Mutating an antibody against a bacterial lysozyme

The target was lysozyme from Hungatella hathewayi, possibly a single domain of it: MNPEILRGTWERTETGIWKFRQTGGAYAVSRWGMVDGLWYYFDGEGRMLTGWQYINHQWYYLCTVEDTKIKINLKEGAMATGWHFDSAYQAWFYLGTDGAMAVGQREIDGKRYYFNPESDGTKGALQKEEEIL

The starting antibody Fv, with its heavy chain (HC) and light chain (LC) each numbered sequentially: VH: EVQLQESGPSLVKPSQTLSLTCSVTGDSSTLFVWSWIRKFPGNKLEYMGYILSDGDTFYHPSLKSRISITRDTSKNQYYLQLNSVTTEDTATYYCASTGFKVWGAGTTVTVSS VL: DIVLTQSPATLSVTPGDSVSLSCRASQSVSSFLHWYQQKSHESPRLLIKYASYSVSGIPSRFSGSGSGTDFTLSINSVETEDFGMYFCQQLKKVPTTFGGGTKLEIK

The predicted pose of the binder on its target:
């Protein structure tokens, strides 16, 4: 198994798609990879994915170019962790430290949150918060 | 259950500032986004913008130079301010909450000299 | 901005009829499309979320279908309380936009 840290260079295709050429010449394909402390996912053609992605039975959010225009210090394609507001869903989502989208009940920073567990078009969307203390 | 209710003046003169309040009553533990939407004569709906539970805002680009959406969480109130109004701002104004499932009753504002 | 075109502008029916209302987007909105009902002197009421998902408290005679650019709201056996305006809304791209509406009226 490859170590998860990738070394190499970013390359942008003429159509604006990012790829990562590893030291040794091969593109990263069909895998997660950490570059400069951030996680990225590359498909079978080596394309860096963005947006909501279903990978290995979990939902992840990979920052889009539009996100980088709104929030300083975001990197296109980087896996989001923590709180994410999604304007298309008009809702908050929580991505764990591993990037996986939270569903169901979670306790975060002393509050209880309920994320929609149902596949009803808004899975993972924050539904309710309560104080625990 | 939760209810939203808009309030403010029904008549505003051109060049003045339109100020509206959205008051929230009932259990607001399910609300995280508060939006302002207006409906023009002729049934055309326009999304104006939102404020989030963390205070971040979004404004429609055509309104960005003259709109402000703010809140007072202690009063559970959300405010719309629209500067330099013209007769084209005559509309029924609604506030709506998370997922557009809960709407206020609307308040009609006429901009006229 | 994404333009939503609703057709027909007016639909005249008798209670008991089944009807379909169309919403067409100027570019793909995937499934990020909501349907609303608005009766006279009332605020909009969310009927269908994300093209086809039901909303709690909405009668099952309302259903939605479509994706991409072409969407349909279906009302199976229209009831007298169903007359009014119907709007679609896309949420794929900011700013979210609404269609011009279809008026459902009694024949």

Nothing here was measured in an experiment, and all structures and effects on binding are computational predictions.

The first mutant changed HC Tyr50 to Asn and HC Ser53 to Gly, both in the second heavy-chain binding loop, CDR-H2. The tyrosine had packed against target Phe85, and the serine had hydrogen-bonded to target Trp92. Predicted affinity decreased sharply, and the starting design remained the baseline. No reliable binding pose emerged. Removing an aromatic contact and a hydrogen-bonding side chain together probably left this loop too little to hold.

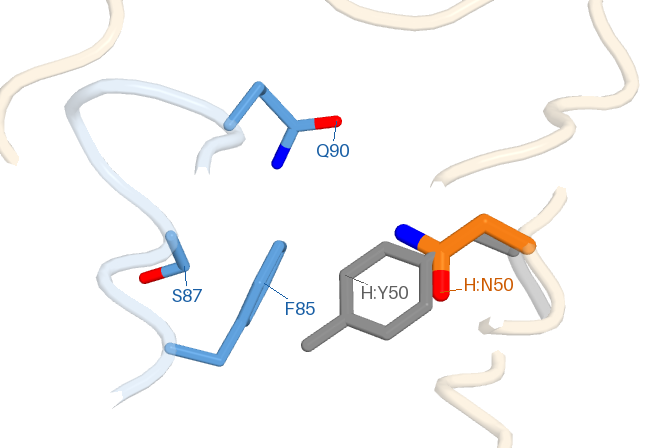
HC Tyr50 to Asn, overlaid on the earlier pose near target Phe85, Ser87 and Gln90, with the old side chain gray, the new one orange and target residues blue. Each close-up shows one of several predicted models, with close polar atoms joined by dashes; the text goes by what most predictions agree on, which may be fewer bonds.

The next mutant combined HC Ser29 to Tyr and HC Val33 to Gln in CDR-H1 with HC Asp54 to Tyr in CDR-H2. The serine had touched target Lys128 and made a backbone-to-backbone hydrogen bond with target Glu129. The valine had rested on target Phe85 and Gln90, and the aspartate on target Trp92. This mutant ranked far lower and could not be placed with confidence. All three side chains grew, so crowding was a plausible cause.

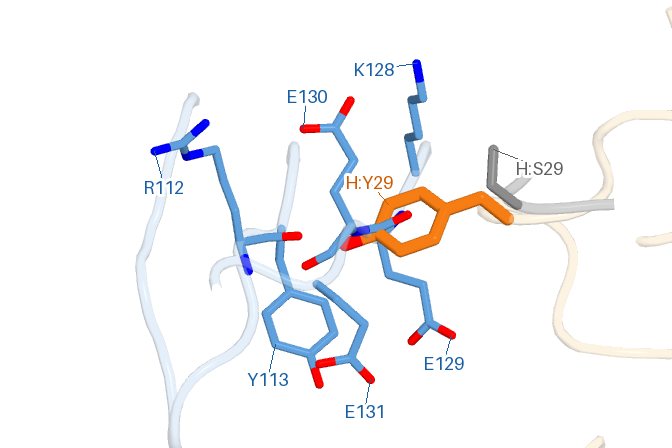
HC Ser29 to Tyr, overlaid on the earlier pose near target Lys128, Glu129 and their neighbors.

HC Val33 to His was then tried with HC Gly99 to Gln and HC Phe100 to Leu in CDR-H3. All three original residues had met target Gln90, the glycine only faintly, and the valine had also touched target Phe85. A large decrease in predicted affinity followed. With no dependable pose, the mutations could not be assessed separately, though reshaping so much around one target residue may have spoiled the fit.

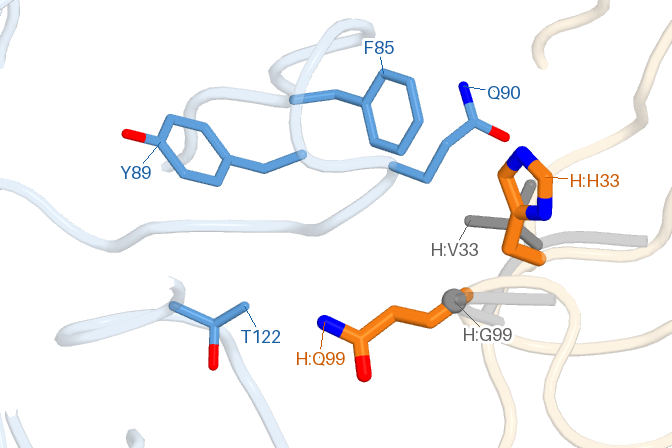
HC Val33 to His and HC Gly99 to Gln, overlaid on the earlier pose with target Phe85, Tyr89, Gln90 and Thr122.

In CDR-L3, LC Leu91 to His was paired with LC Val94 to Ile. The leucine had packed on target Ala88, while the valine had only grazed target Ser87. The pair ranked far below the baseline, and its pose was uncertain. Alanine offers only a methyl group, which a polar histidine ring may suit less well than leucine does.

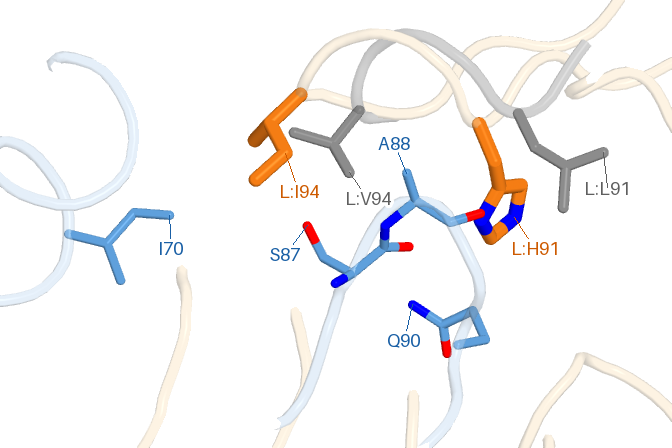
LC Leu91 to His and LC Val94 to Ile, with target Ile70, Ser87, Ala88 and Gln90.

Another mutant changed HC Leu52 to Gly and, in CDR-L2, LC Tyr50 to Thr. The leucine had spanned target Phe85 and Trp92. The tyrosine had touched target Tyr89 and Thr122 and hydrogen-bonded to the backbone of the former. Predicted affinity decreased greatly, and no convincing pose was found. Glycine cannot cover two aromatic rings, which offered one explanation, although the threonine may also have contributed.

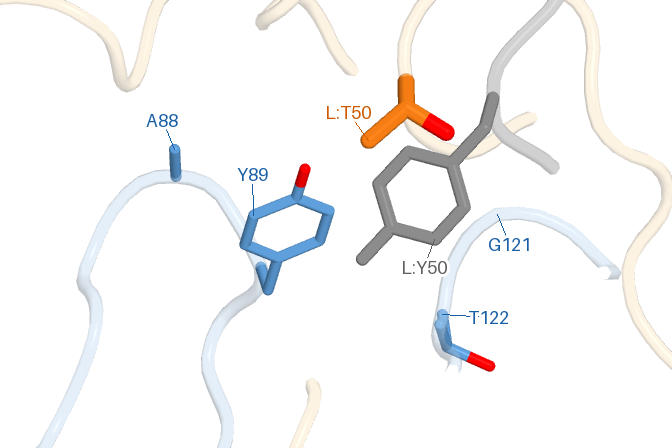
LC Tyr50 to Thr, with target Ala88, Tyr89, Gly121 and Thr122.

Two phenylalanines were replaced next, by HC Phe100 to Trp and, in CDR-L1, LC Phe32 to Leu. The first had lain against target Gln90, the second against target Ala88 and Tyr89. The mutant ranked much lower. The tryptophan still met target Gln90, and the leucine kept target Tyr89 but lost Ala88. A flat ring probably covered that target loop better, though the bulkier tryptophan could have added strain.

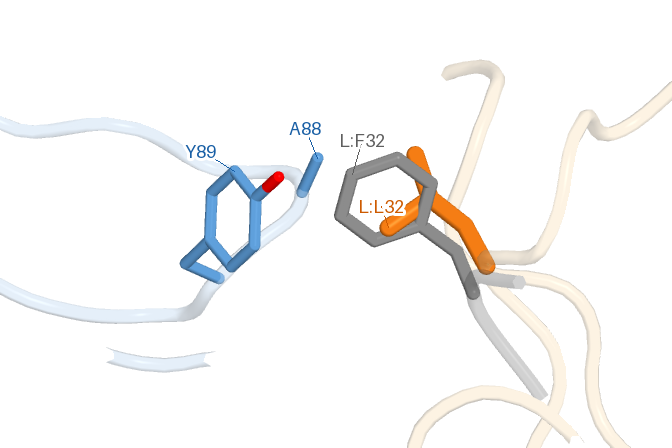
LC Phe32 to Leu, with target Ala88 and Tyr89.

HC Val33 to Leu came with LC Tyr53 to Asp in CDR-L2. The valine had contacted target Phe85 and Gln90, and the tyrosine had covered target Asp120 and Gly121. The predicted loss of affinity was large, and the model settled on no clear pose. Placing a carboxylate beside target Asp120 would be expected to cause repulsion, and leucine may have been too long for the valine's space.

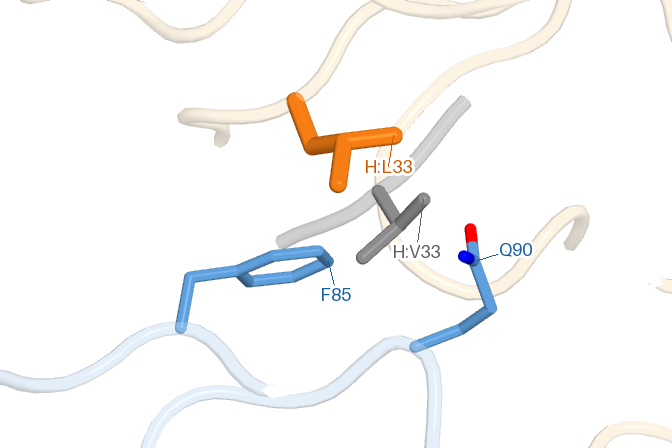
HC Val33 to Leu, with target Phe85 and Gln90.

The following mutant carried HC Ser35 to Asp in CDR-H1 and HC Asp54 to Leu. The serine had just brushed target Gln90, and the aspartate had packed on target Trp92. It ranked far lower, without a trustworthy pose, so the baseline was still the starting design. Burying a charge at HC position 35 may have been costly, or HC position 54 may have needed a small polar residue.

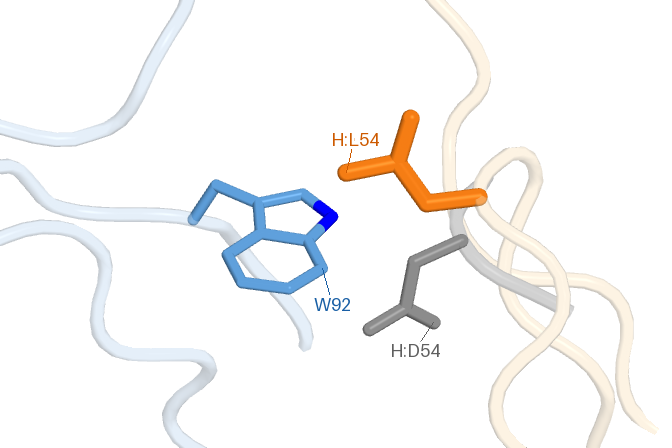
HC Asp54 to Leu, with target Trp92.

HC Thr30 to Ser in CDR-H1, HC Asp54 to Asn and HC Gly99 to Gln were then combined. The original residues had touched target Lys128, Trp92 and, faintly, Gln90, respectively. Predicted affinity increased, and all three mutations entered the baseline. The serine only skimmed target Gln127, the asparagine stayed on target Trp92, and the glutamine now packed against target Gln90. Filling the space left by glycine plausibly helped, although no mutation was isolated. The same glutamine had appeared in a much poorer mutant, suggesting that its companions there were responsible.

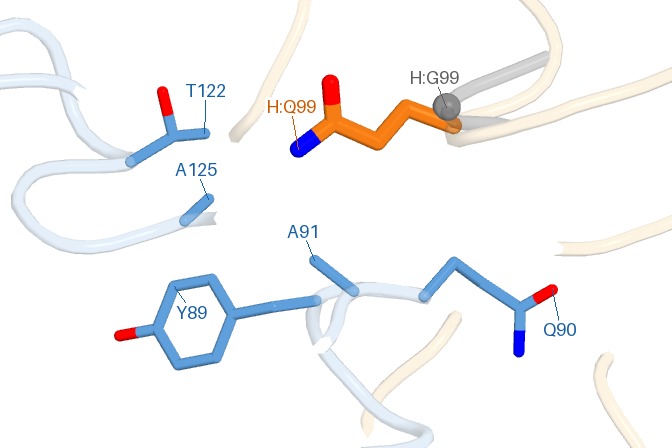
HC Gly99 to Gln, with target Tyr89, Gln90, Ala91, Thr122 and Ala125.

On this baseline, HC Ser53 to Asn was paired with LC Thr96 to Phe in CDR-L3. The serine had hydrogen-bonded to target Trp92, whereas the threonine had no consistent contact with the target. The mutant ranked higher, and both changes were kept. The asparagine preserved the hydrogen bond, and the phenylalanine reached target Ser87 and Gln90. Elsewhere, HC Val33 gained packing on target Gln90, while HC Gln99 and LC Tyr50 formed hydrogen bonds to the backbone of target Tyr89 and Ala88, respectively. The new ring may have filled a gap and helped seat this target segment.

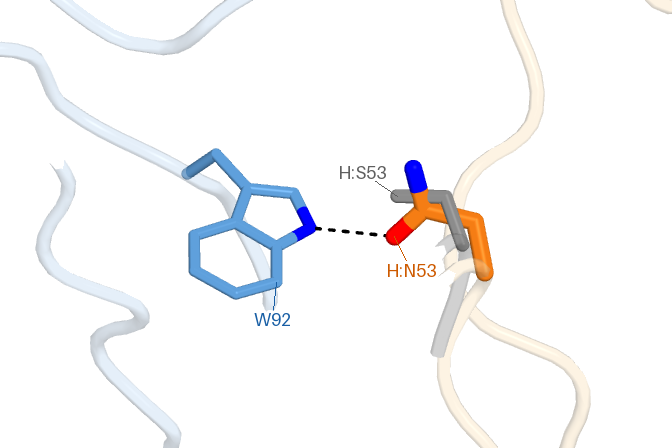
HC Ser53 to Asn, with target Trp92.

Next came HC Phe32 to Val in CDR-H1 and HC Asp56 to Glu in CDR-H2. The phenylalanine had contacted target Trp92 and the whole stretch from Leu126 to Glu129, while the aspartate had no regular target partner. Predicted affinity decreased steeply. The valine retained only target Trp92, the glutamate found no steady partner, and the backbone hydrogen bond from HC Ser29 to target Glu129 disappeared. The ring had probably anchored CDR-H1 against that strand.

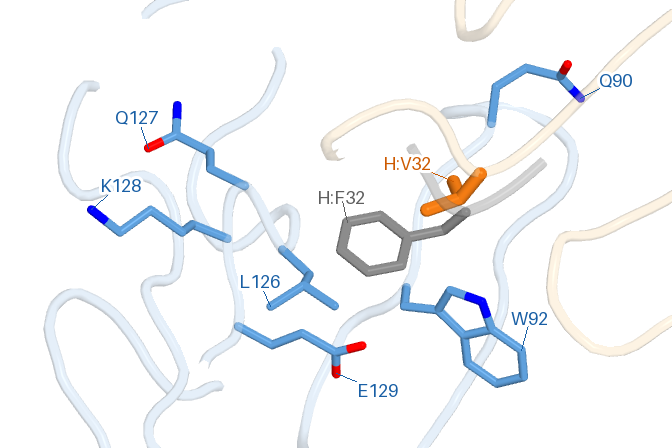
HC Phe32 to Val, with target Gln90, Trp92 and Leu126 through Glu129.

LC Tyr50 to Ile was tried with LC Val94 to Leu. The tyrosine had hydrogen-bonded to the backbone of target Ala88 and Tyr89 and packed on target Tyr89 and Thr122, and the valine had scarcely reached target Ser87. This mutant ranked higher and became the baseline. The isoleucine kept only the packing on target Tyr89, but the leucine now pressed against target Ser87. Framework residue LC Lys49 picked up target Thr122, and HC Gln99 moved its hydrogen bond from the backbone of target Tyr89 to that of Gln90. The tyrosine's hydrogen bonds were thus dispensable here, perhaps because improved packing compensated.

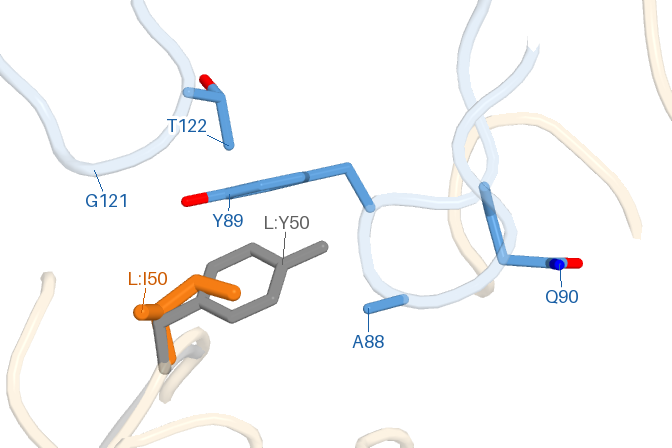
LC Tyr50 to Ile, with target Ala88, Tyr89, Gln90, Gly121 and Thr122.

HC Ser29 to Lys was then combined with HC Phe100 to Thr. The serine had touched target Lys128 and shared its backbone hydrogen bond with target Glu129, and the phenylalanine had rested on target Gln90. Predicted affinity decreased, so neither change was kept. The lysine still met target Lys128, setting like charges together, but the backbone bond was gone. The threonine made no lasting contact, and HC Gln99 lost its bond to the backbone of target Gln90. HC Tyr47 gained a hydrogen bond to that residue and HC Tyr50 packed on it, apparently without offsetting the losses.

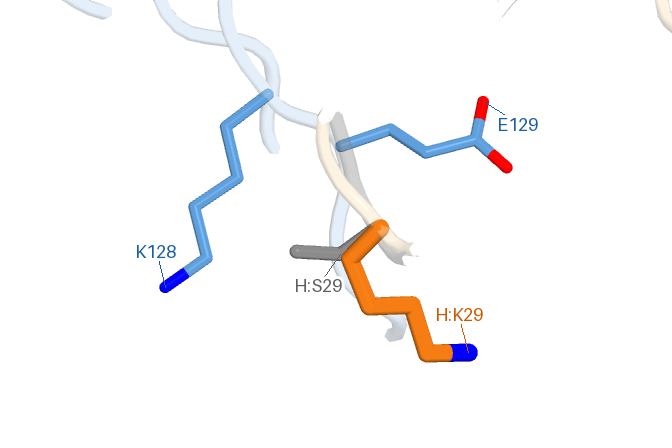
HC Ser29 to Lys, with target Lys128 and Glu129.

A triple mutant introduced HC Ser30 to Leu, HC Val33 to Ile and HC Asn53 to Leu. The serine had lightly touched target Gln127, the valine had packed on target Phe85 and Gln90, and the asparagine had hydrogen-bonded to target Trp92. It ranked lower than the baseline. HC Leu30 reached target Lys128, but HC Ile33 kept only target Phe85, and HC Leu53 had no stable contact. HC Ser29 also lost its packing on target Lys128, as did LC Leu94 on target Ser87. The added hydrophobic bulk seemed to displace more useful interactions than it supplied.

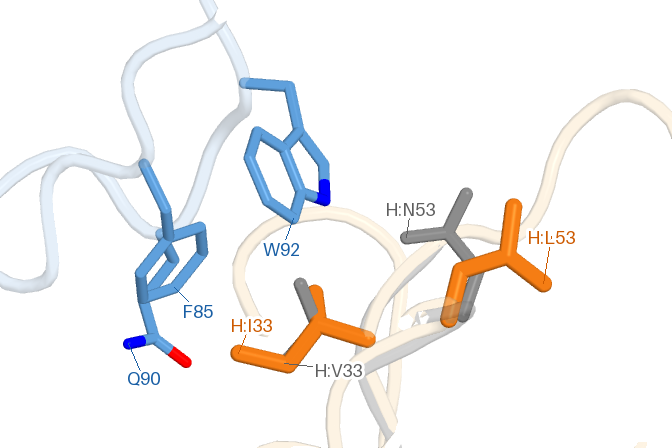
HC Val33 to Ile and HC Asn53 to Leu, with target Phe85, Gln90 and Trp92.

The best design overall carried HC Thr30 to Ser, Ser53 to Asn, Asp54 to Asn and Gly99 to Gln, together with LC Tyr50 to Ile, Val94 to Leu and Thr96 to Phe. It ranked far higher than the start, and its confidently predicted interface included a salt bridge between LC Lys49 and target Asp120.

Its sequence was: VH: EVQLQESGPSLVKPSQTLSLTCSVTGDSSSLFVWSWIRKFPGNKLEYMGYILNNGDTFYHPSLKSRISITRDTSKNQYYLQLNSVTTEDTATYYCASTQFKVWGAGTTVTVSS VL: DIVLTQSPATLSVTPGDSVSLSCRASQSVSSFLHWYQQKSHESPRLLIKIASYSVSGIPSRFSGSGSGTDFTLSINSVETEDFGMYFCQQLKKLPFTFGGGTKLEIK

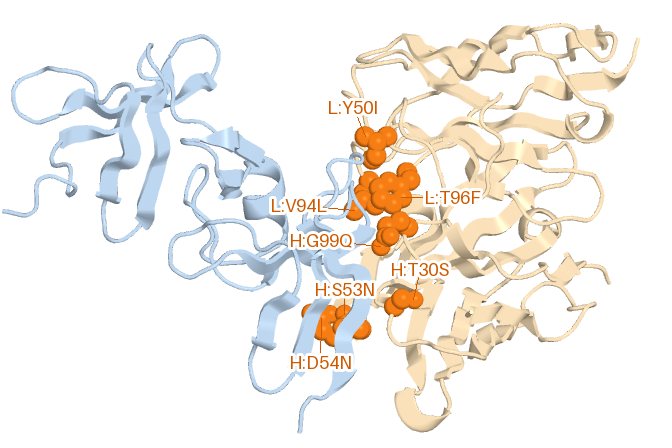
The whole final complex, with the target pale blue, the binder pale orange and side chains that differ from the start as orange spheres.

The predictions favored a large ring at HC position 32 against target Trp92 and Leu126 through Glu129, with HC Ser29 holding its backbone hydrogen bond. Around target Phe85 and Trp92, they favored compact HC Val33, packing from HC Tyr50 and Leu52, and small polar residues at HC positions 53 and 54. Target Gln90 was best surrounded by HC Gln99, HC Phe100 and LC Phe96. Target Ser87 through Tyr89 suited hydrophobic cover from LC Phe32, Ile50, Leu91 and Leu94, while target Asp120 suited LC Lys49 and Tyr53.

The predictions disfavored mutants that enlarged HC Val33, replaced the contacting phenylalanines, removed hydrogen bonding at HC position 53 or put like charges beside target Asp120 or Lys128. Because every mutant carried several changes, these preferences for individual positions remained inferences.